# Shaping a nanobody against a putative pterin-4-alpha-carbinolamine dehydratase

The target is a putative pterin-4-alpha-carbinolamine dehydratase from Actinomycetota.

Target sequence: MRRGWRTRGTRSDYLSDALAVLGGWTQDGVQLKRVLLCDDSQHADLTERIKVAADTLHVRPQINRTDGHTQILLGTPDGDPITDGDVTLAARIEDAYRTVVGPH

Starting nanobody (VHH), numbered sequentially rather than by an antibody scheme: QVKLEESGGGLVQAGRSLRLSCAASEHNLDDLSMGWFRQAPGKERESVAVIRWYSGRTSYADSVKGRFTISRDNAKKTLYLQMNSLKPEDTAVYYCAALSVSPGPTLSWGQGTQVTVSS

The two are predicted to dock like this:
Amino acid sequence: MRRGWRTRGTRSDYLSDALAVLGGWTQDGVQLKRVLLCDDSQHADLTERIKVAADTLHVRPQINRTDGHTQILLGTPDGDPITDGDVTLAARIEDAYRTVVGPH
Amino acid sequence: QVKLEESGGGLVQAGRSLRLSCAASEHNLDDLSMGWFRQAPGKERESVAVIRWYSGRTSYADSVKGRFTISRDNAKKTLYLQMNSLKPEDTAVYYCAALSVSPGPTLSWGQGTQVTVSS
Repeated sequence: MRRGWRTRGTRSDYLSDALAVLGGWTQDGVQLKRVLLCDDSQHADLTERIKVAADTLHVRPQINRTDGHTQILLGTPDGDPITDGDVTLAARIEDAYRTVVGPH
Repeated sequence: QVKLEESGGGLVQAGRSLRLSCAASEHNLDDLSMGWFRQAPGKERESVAVIRWYSGRTSYADSVKGRFTISRDNAKKTLYLQMNSLKPEDTAVYYCAALSVSPGPTLSWGQGTQVTVSS
């Protein structure tokens, strides 16, 4: 059953607002971007954790290693709005990053 | 599912201060990312300040940096926005928001509180 207040534009605004409250993520065109400072060992651990979470959520992040940091891109280049899965994965990535990098 | 209720808005002279409060129904604010948004007449709603779960790391819109301070008091289950050196351009309805992401993202909004800054 479709809720009337969950129109396509309203849902996109809702998810964009949720991501803004989460913090740390920027929008680059139709994709969400996060850049995390970490060493090579931390990158490998983080990548594995992200892939497990992404598989569970049926989301396909792009994960790249560049210049001492891990870059993560979420969303599709075809212009689809941010999804529930994208926001959930973003939150899971923040949890994973804290676990891997932590205050050590 | 988190109930949020803003208070502390009003009419204030430019250069003065106000403190907004947001009472939350959730028992542990550390489990939430929270923020303040504002919407002026005829404008899009914009993020003003965010405080992240656990770490308490904050971020601010450029237009309010150095003037506004977000904070929370878990014992009182209350989020605050201290607004100093208010300007007429800060006139807007201010909304409290809270995000819970377990098991999935749930964003809650307050009803809003009006802040009007006279020149």

Every structure here is modelled, and every verdict on binding is a prediction drawn from those models, not a measurement.

## The CDR loops and the target surface around V21

Q: Could the binder swap L107W boost predicted affinity for the target?

A: No, it is predicted to reduce binding. In CDR3, the binder's L107 makes a backbone hydrogen bond to target Y14 and rests against target Y14, D17, A18 and V21. With tryptophan there, the model finds no reliable way to seat the binder. The large ring system may not fit against this helix. The starting design remains the running best.

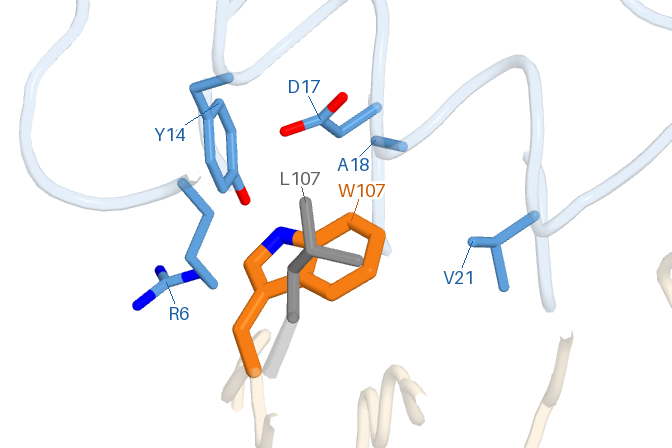
L107W beside target Y14, D17, A18 and V21, with the old side chain in gray, the new one in orange and target residues in blue. Throughout, dashed lines are the polar contacts of just the one model drawn; the text follows the consensus of the predictions, so the two can differ.

Q: Does R57S reduce the binder's predicted affinity?

A: No, it raises predicted affinity, and this mutant becomes the running best. Neither arginine nor serine at this CDR2 position holds a steady contact with the target. The binder settles into a different pose, but the contacts do not explain the gain.

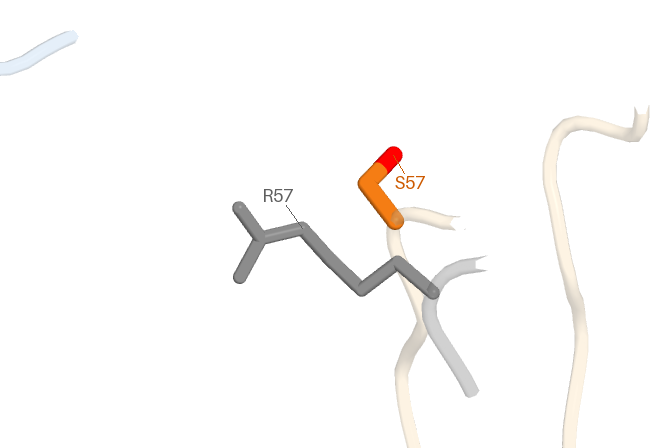
R57S, with no target residue near enough to be drawn.

Q: Does L99W leave modelled binding better or worse than that of the running best?

A: Far worse, by prediction, so it is dropped. The binder's L99, in CDR3, nestles against target A18, V21 and L22, a nonpolar patch well suited to leucine. The mutant has no dependable bound pose. Since tryptophan is also hydrophobic, its size or shape is the likelier problem.

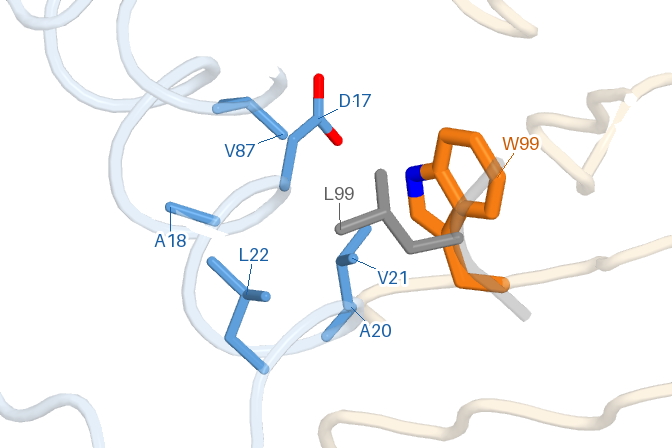
L99W with target A18, V21, L22 and V87.

Q: Should I expect S33G to leave binding intact, or change it?

A: Expect a change for the worse. The binder's S33, in CDR1, lies against target V21 and L22. Glycine only grazes V21, and the pose moves. Removing the side chain probably costs some packing and may loosen the loop. Serine stays.

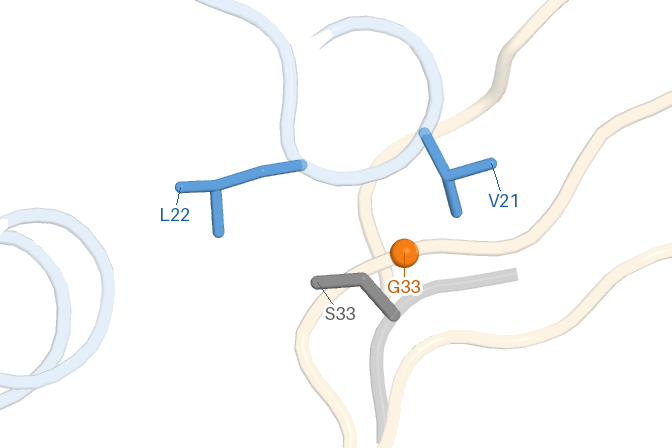
S33G beside target V21 and L22.

## CDR2, CDR3 and the target's charged face

Q: Should I expect W53R/V101T to boost binding?

A: Yes, a large boost is predicted, and both swaps join the running best. In CDR2, W53 has no stable partner, whereas R53 forms a salt bridge with target D95. In CDR3, V101 contacts target A91, while T101 lies against target T88. As the pose adjusts, binder Y54 also reaches target D95, and binder L107 leaves target V21. Pairing opposite charges plausibly helps, but this mutant cannot divide the credit between its swaps.

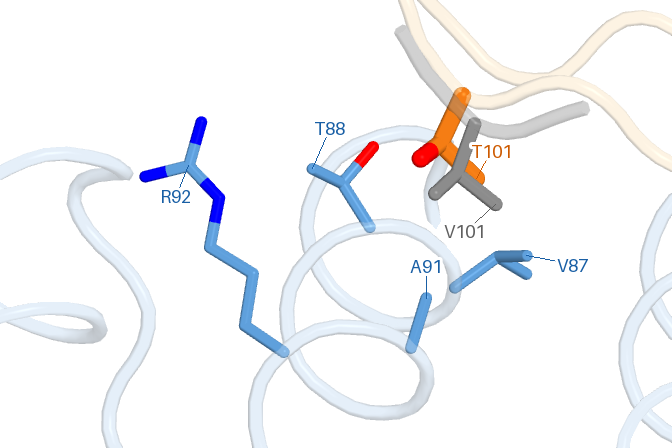
V101T with target V87, T88, A91 and R92.

Q: Is the V50R/L99F mutant a predicted improvement over the running best?

A: No, it is a large predicted step backward, and neither swap is kept. The binder's V50, in CDR2, touches target V21, and its L99 covers target A18, V21 and L22. The mutant cannot be placed on the target with confidence. A charge beside that nonpolar patch, a rigid ring within it, or both could be responsible.

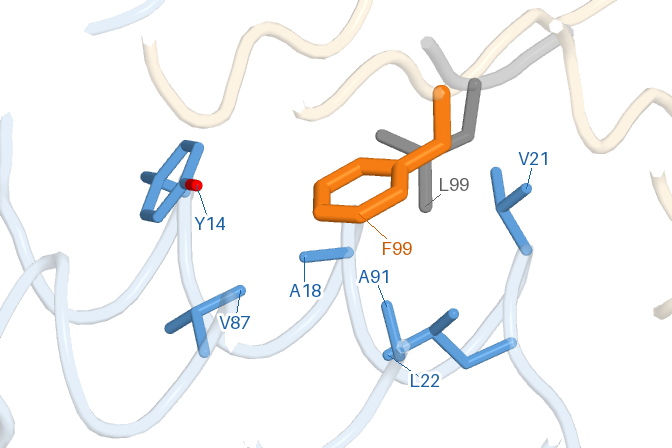
L99F with target A18, V21, L22, V87 and A91.

Q: Could R52A boost the binder's modelled affinity?

A: Yes, it is predicted to boost binding and is carried forward. The binder's R52, in CDR2, forms a salt bridge with target E94 and hydrogen bonds to the backbone of target L22 and G23, but it also sits near the positive target R34. Alanine keeps none of these contacts. Elsewhere, binder S57 gains a hydrogen bond to target R98, while binder R45 approaches the like-charged target R8. Repulsion from R34 and the cost of confining a long, charged side chain may outweigh the bonds R52 supplies.

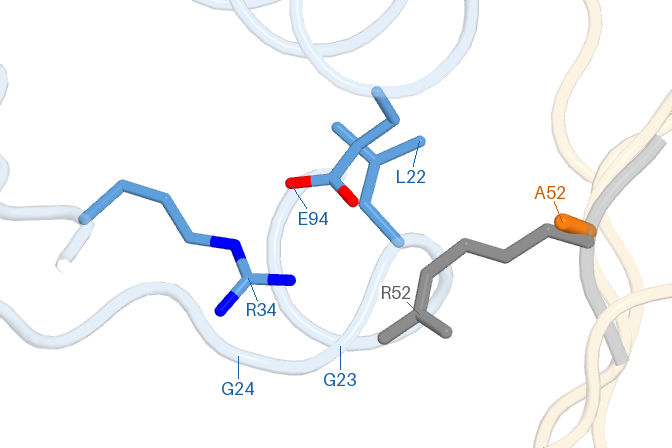
R52A near target L22, G23, R34 and E94.

Q: Does S33E/S55R reduce predicted affinity?

A: Yes, predicted affinity falls, so both serines stay. The binder's S33 now only brushes target V21 and L22; glutamate leans on L22 but brings negative charge near target D95. In CDR2, S55 rests on target R98, whereas arginine merely skims target R98 and P103. Binder T101 gains contacts, but Y54 loses target D95 and S57 loses target R98. Either swap could be poorly matched to the nearby charges.

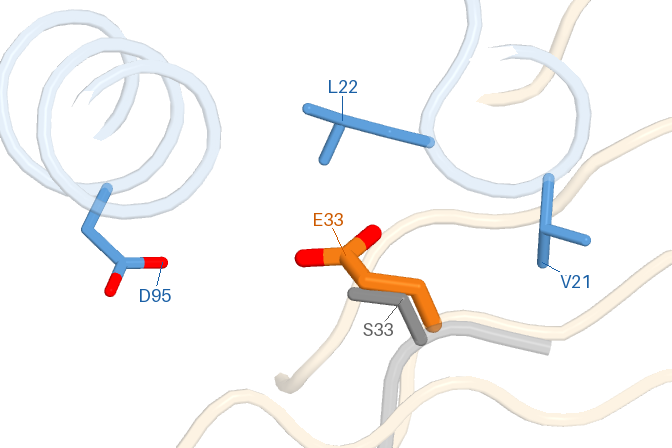
S33E with target V21, L22 and D95.

## The target helices bearing Y14, V87 and D95

Q: Does P105Y leave computed binding better or worse than that of the running best?

A: Much worse, in the model. The binder's P105, in CDR3, fits against target L15, D84 and V87 and makes a backbone hydrogen bond to target R11. Tyrosine contacts target Y14, A18 and V87 and hydrogen bonds to D84, but gives up R11 and L15. Several CDR2 contacts with target D95 and R98 also disappear. Proline's compact ring may hold the loop in a shape that suits the wider interface, and it is retained.

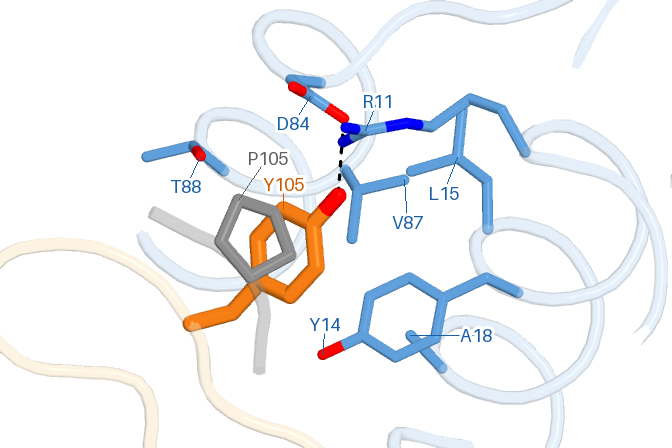
P105Y among target R11, Y14, L15, A18, D84 and V87.

Q: Should I expect L107T to leave binding intact, or change it?

A: Expect it to weaken, so leucine stays. Threonine keeps the contact with target D17 but loses target Y14 and A18, including the backbone hydrogen bond to Y14. The salt bridge between binder R45 and target D17 also breaks. Together with L107W, this suggests that the site favors a medium-sized nonpolar side chain.

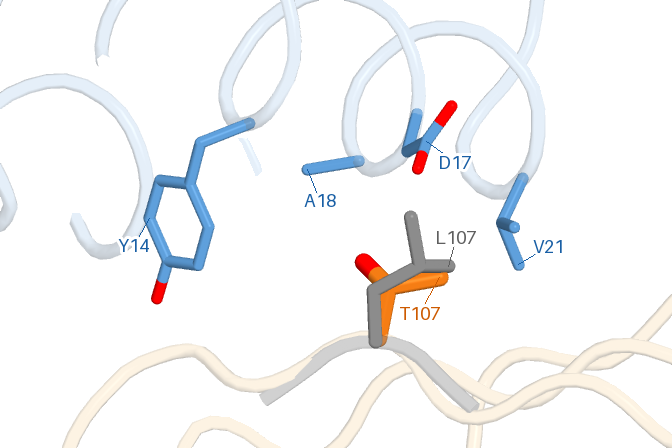
L107T beside target Y14, D17, A18 and V21.

Q: Should I expect R53A to boost binding?

A: No, expect a steep decline. Alanine removes the salt bridge to target D95 and finds no lasting contact of its own. The binder repositions, and its V50, Y54 and S55 lose target V21, D95 and R98, respectively. R53 appears to anchor CDR2, and it stays in the running best.

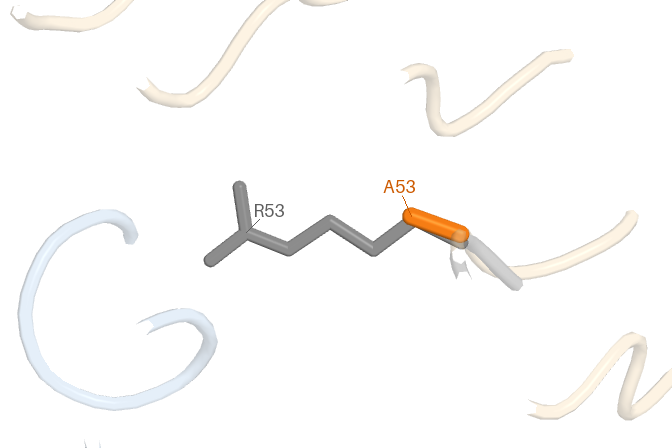
R53A, with the old binder laid onto the new pose and no target residue close enough to be drawn.

Q: Is the P105F mutant a predicted improvement over the running best?

A: No, it is a major predicted setback and is discarded. Phenylalanine touches target Y14, L15, A18 and V87, but lacks proline's contact with target D84 and its backbone hydrogen bond to target R11. Both aromatic swaps lose that bond, so tyrosine's hydroxyl is unlikely to be the main trouble. Added bulk or the loss of proline's backbone constraint fits both results.

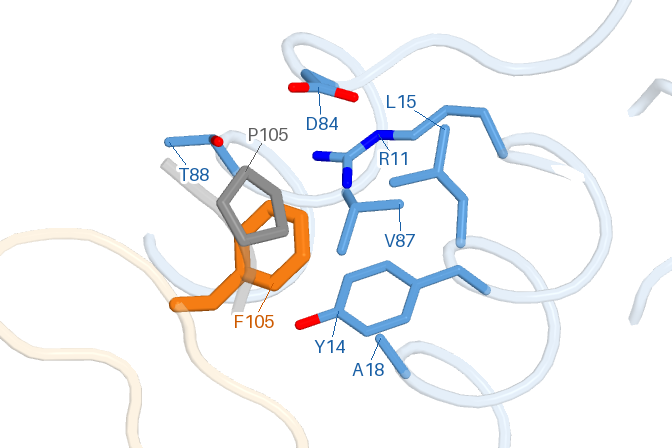
P105F among target R11, Y14, L15, A18, D84 and V87.

Q: Could T101A boost computed affinity for the target?

A: No, it is predicted to reduce binding. The binder's T101 sits against target T88, whereas alanine makes only glancing contact with target T88 and A91. Binder Y95, in the framework, picks up target G4, apparently without making up the loss. Alanine is probably too small for this spot, and threonine is kept.

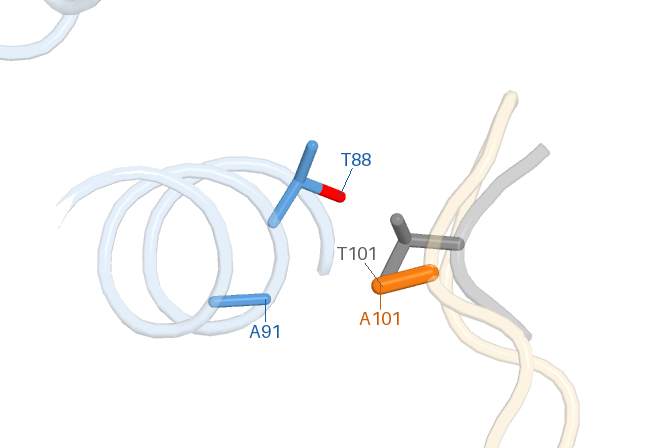
T101A with target T88 and A91.

Q: Does R53K reduce the binder's predicted affinity?

A: Yes, predicted affinity drops sharply, so arginine stays. Lysine still forms a salt bridge with target D95, but the pose changes and binder S57 loses its hydrogen bond to target R98. Positive charge alone therefore seems insufficient. Arginine's reach and flat guanidinium group may set a geometry that lysine cannot, though the contacts only partly explain so large a loss.

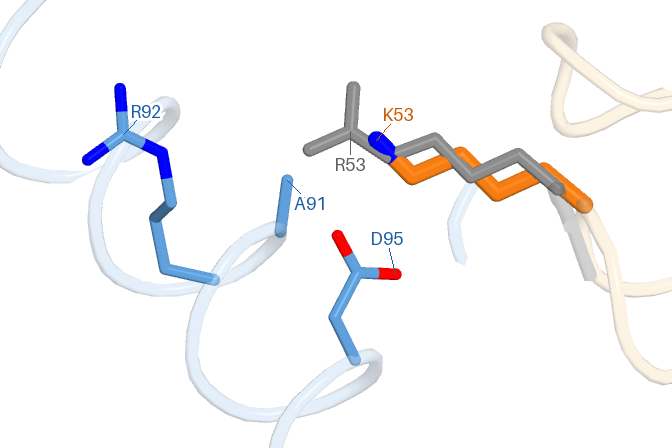
R53K near target A91, R92 and D95.

## Target R98 and the binder's CDR3 surface

Q: Does S57N leave modelled binding better or worse than that of the running best?

A: Worse, the model predicts. The binder's S57 both touches target R98 and hydrogen bonds to it, while asparagine hardly reaches it. Both side chains are polar, so the placement of serine's short hydroxyl probably matters more than polarity alone. The running best is unchanged.

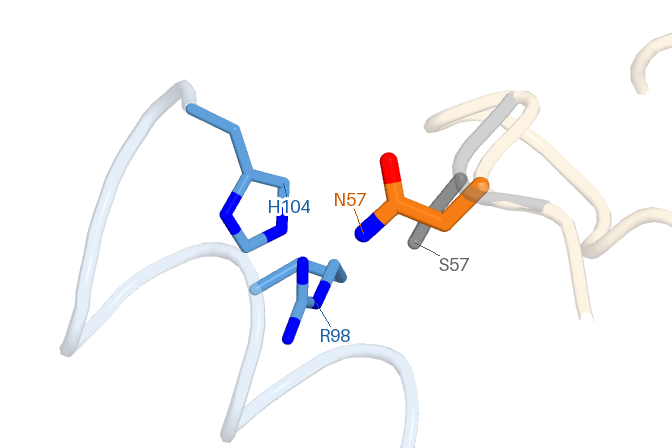
S57N with target R98 and H104.

Q: Should I expect L99W/T106D to leave binding intact, or change it?

A: Expect a large change for the worse, and neither swap is adopted. In the running best, binder L99 covers target A18, V21 and L22, and T106, also in CDR3, lightly brushes target Y14. The mutant yields no trustworthy pose. L99W alone does the same in an earlier design, so tryptophan is the likely cause; the separate effect of T106D is unknown.

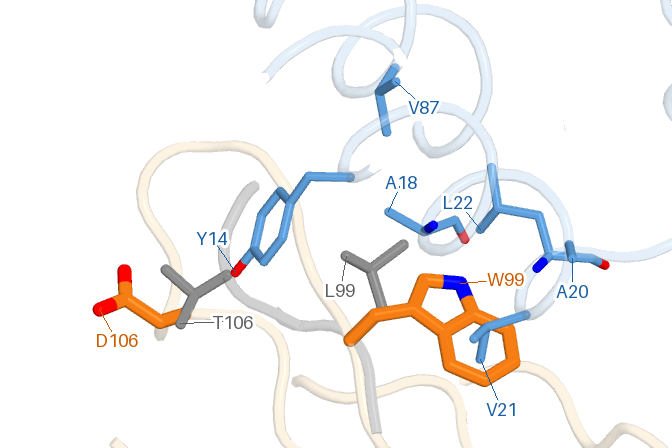
L99W/T106D laid onto the earlier design's pose, with target Y14, A18, V21, L22 and V87.

Q: Should I expect S57E/A97L to boost binding?

A: No, expect a severe decline, and the pair is set aside. Glutamate replaces serine's hydrogen bond to target R98 with a salt bridge. In CDR3, A97 scarcely meets target V21, while leucine presses on target W5 and V21. However, binder R53 moves near the positive target R92, and binder P105 loses target L15. The new contacts may come at the expense of the surrounding fit, but neither swap can be singled out.

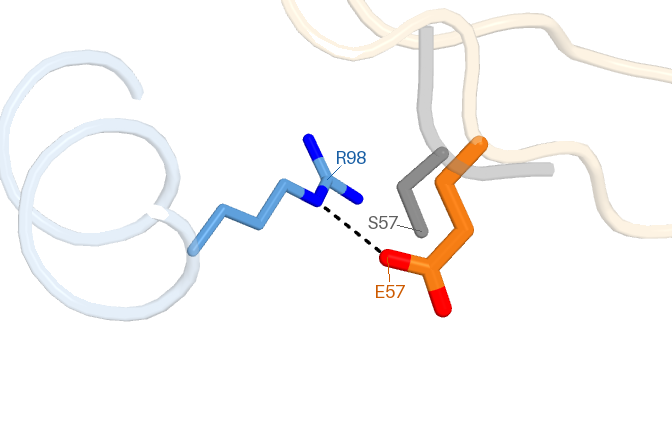
S57E beside target R98.

Q: Is the T101L mutant a predicted improvement over the running best?

A: No, it is a predicted step backward, and threonine remains. Leucine trades the contact with target T88 for one with target A91, the partner of the original valine. Taken with T101A, this suggests that fitting against T88 matters more here than adding hydrophobic bulk.

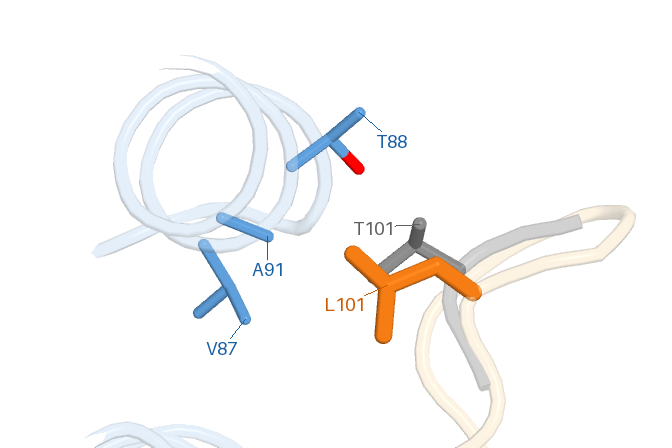
T101L with target V87, T88 and A91.

## The whole interface

The best design overall carries R52A/W53R/R57S/V101T. It is predicted to bind far better than the starting nanobody, and its interface is modelled with confidence.

Final sequence: QVKLEESGGGLVQAGRSLRLSCAASEHNLDDLSMGWFRQAPGKERESVAVIARYSGSTSYADSVKGRFTISRDNAKKTLYLQMNSLKPEDTAVYYCAALSTSPGPTLSWGQGTQVTVSS

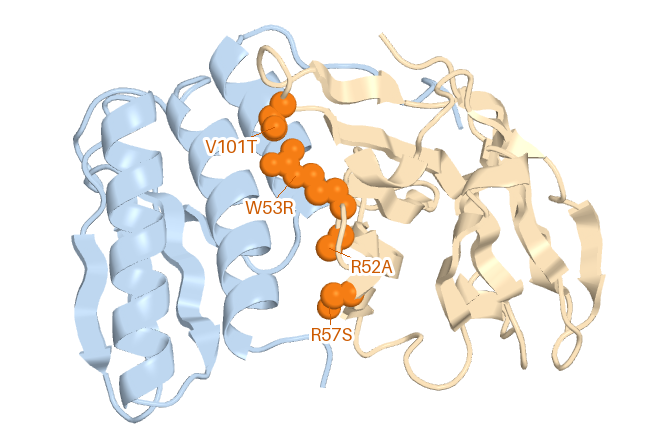
The final complex, with the target in pale blue, the binder in pale orange and the side chains that differ from the start as orange spheres.

On the target's charged face, the predictions favor arginine at binder position 53, paired with target D95 and supported by binder Y54; lysine is no substitute. Nearby they favor small residues: alanine at 52, and serines at 55 and 57 against target R98.

Along the target's helices, they favor leucine at binder 99 on target A18, V21 and L22, and leucine at 107 on target Y14, D17 and A18. Proline at 105 supplies the backbone hydrogen bond to target R11, threonine at 101 meets target T88, and serine is preferred to glycine at 33. Binder F37 and V50 add packing on target V21, binder R45 pairs with target D17, and binder Y95 and W109 touch target W5, though none of these is tested alone.

The predictions disfavor aromatic bulk at binder 99, 105 and 107, shrinking 101 or 107, and probably placing like charges together. They also caution against judging a swap by its new bonds alone, since this target appears to reward side chains that let CDR2 and CDR3 sit well at the same time.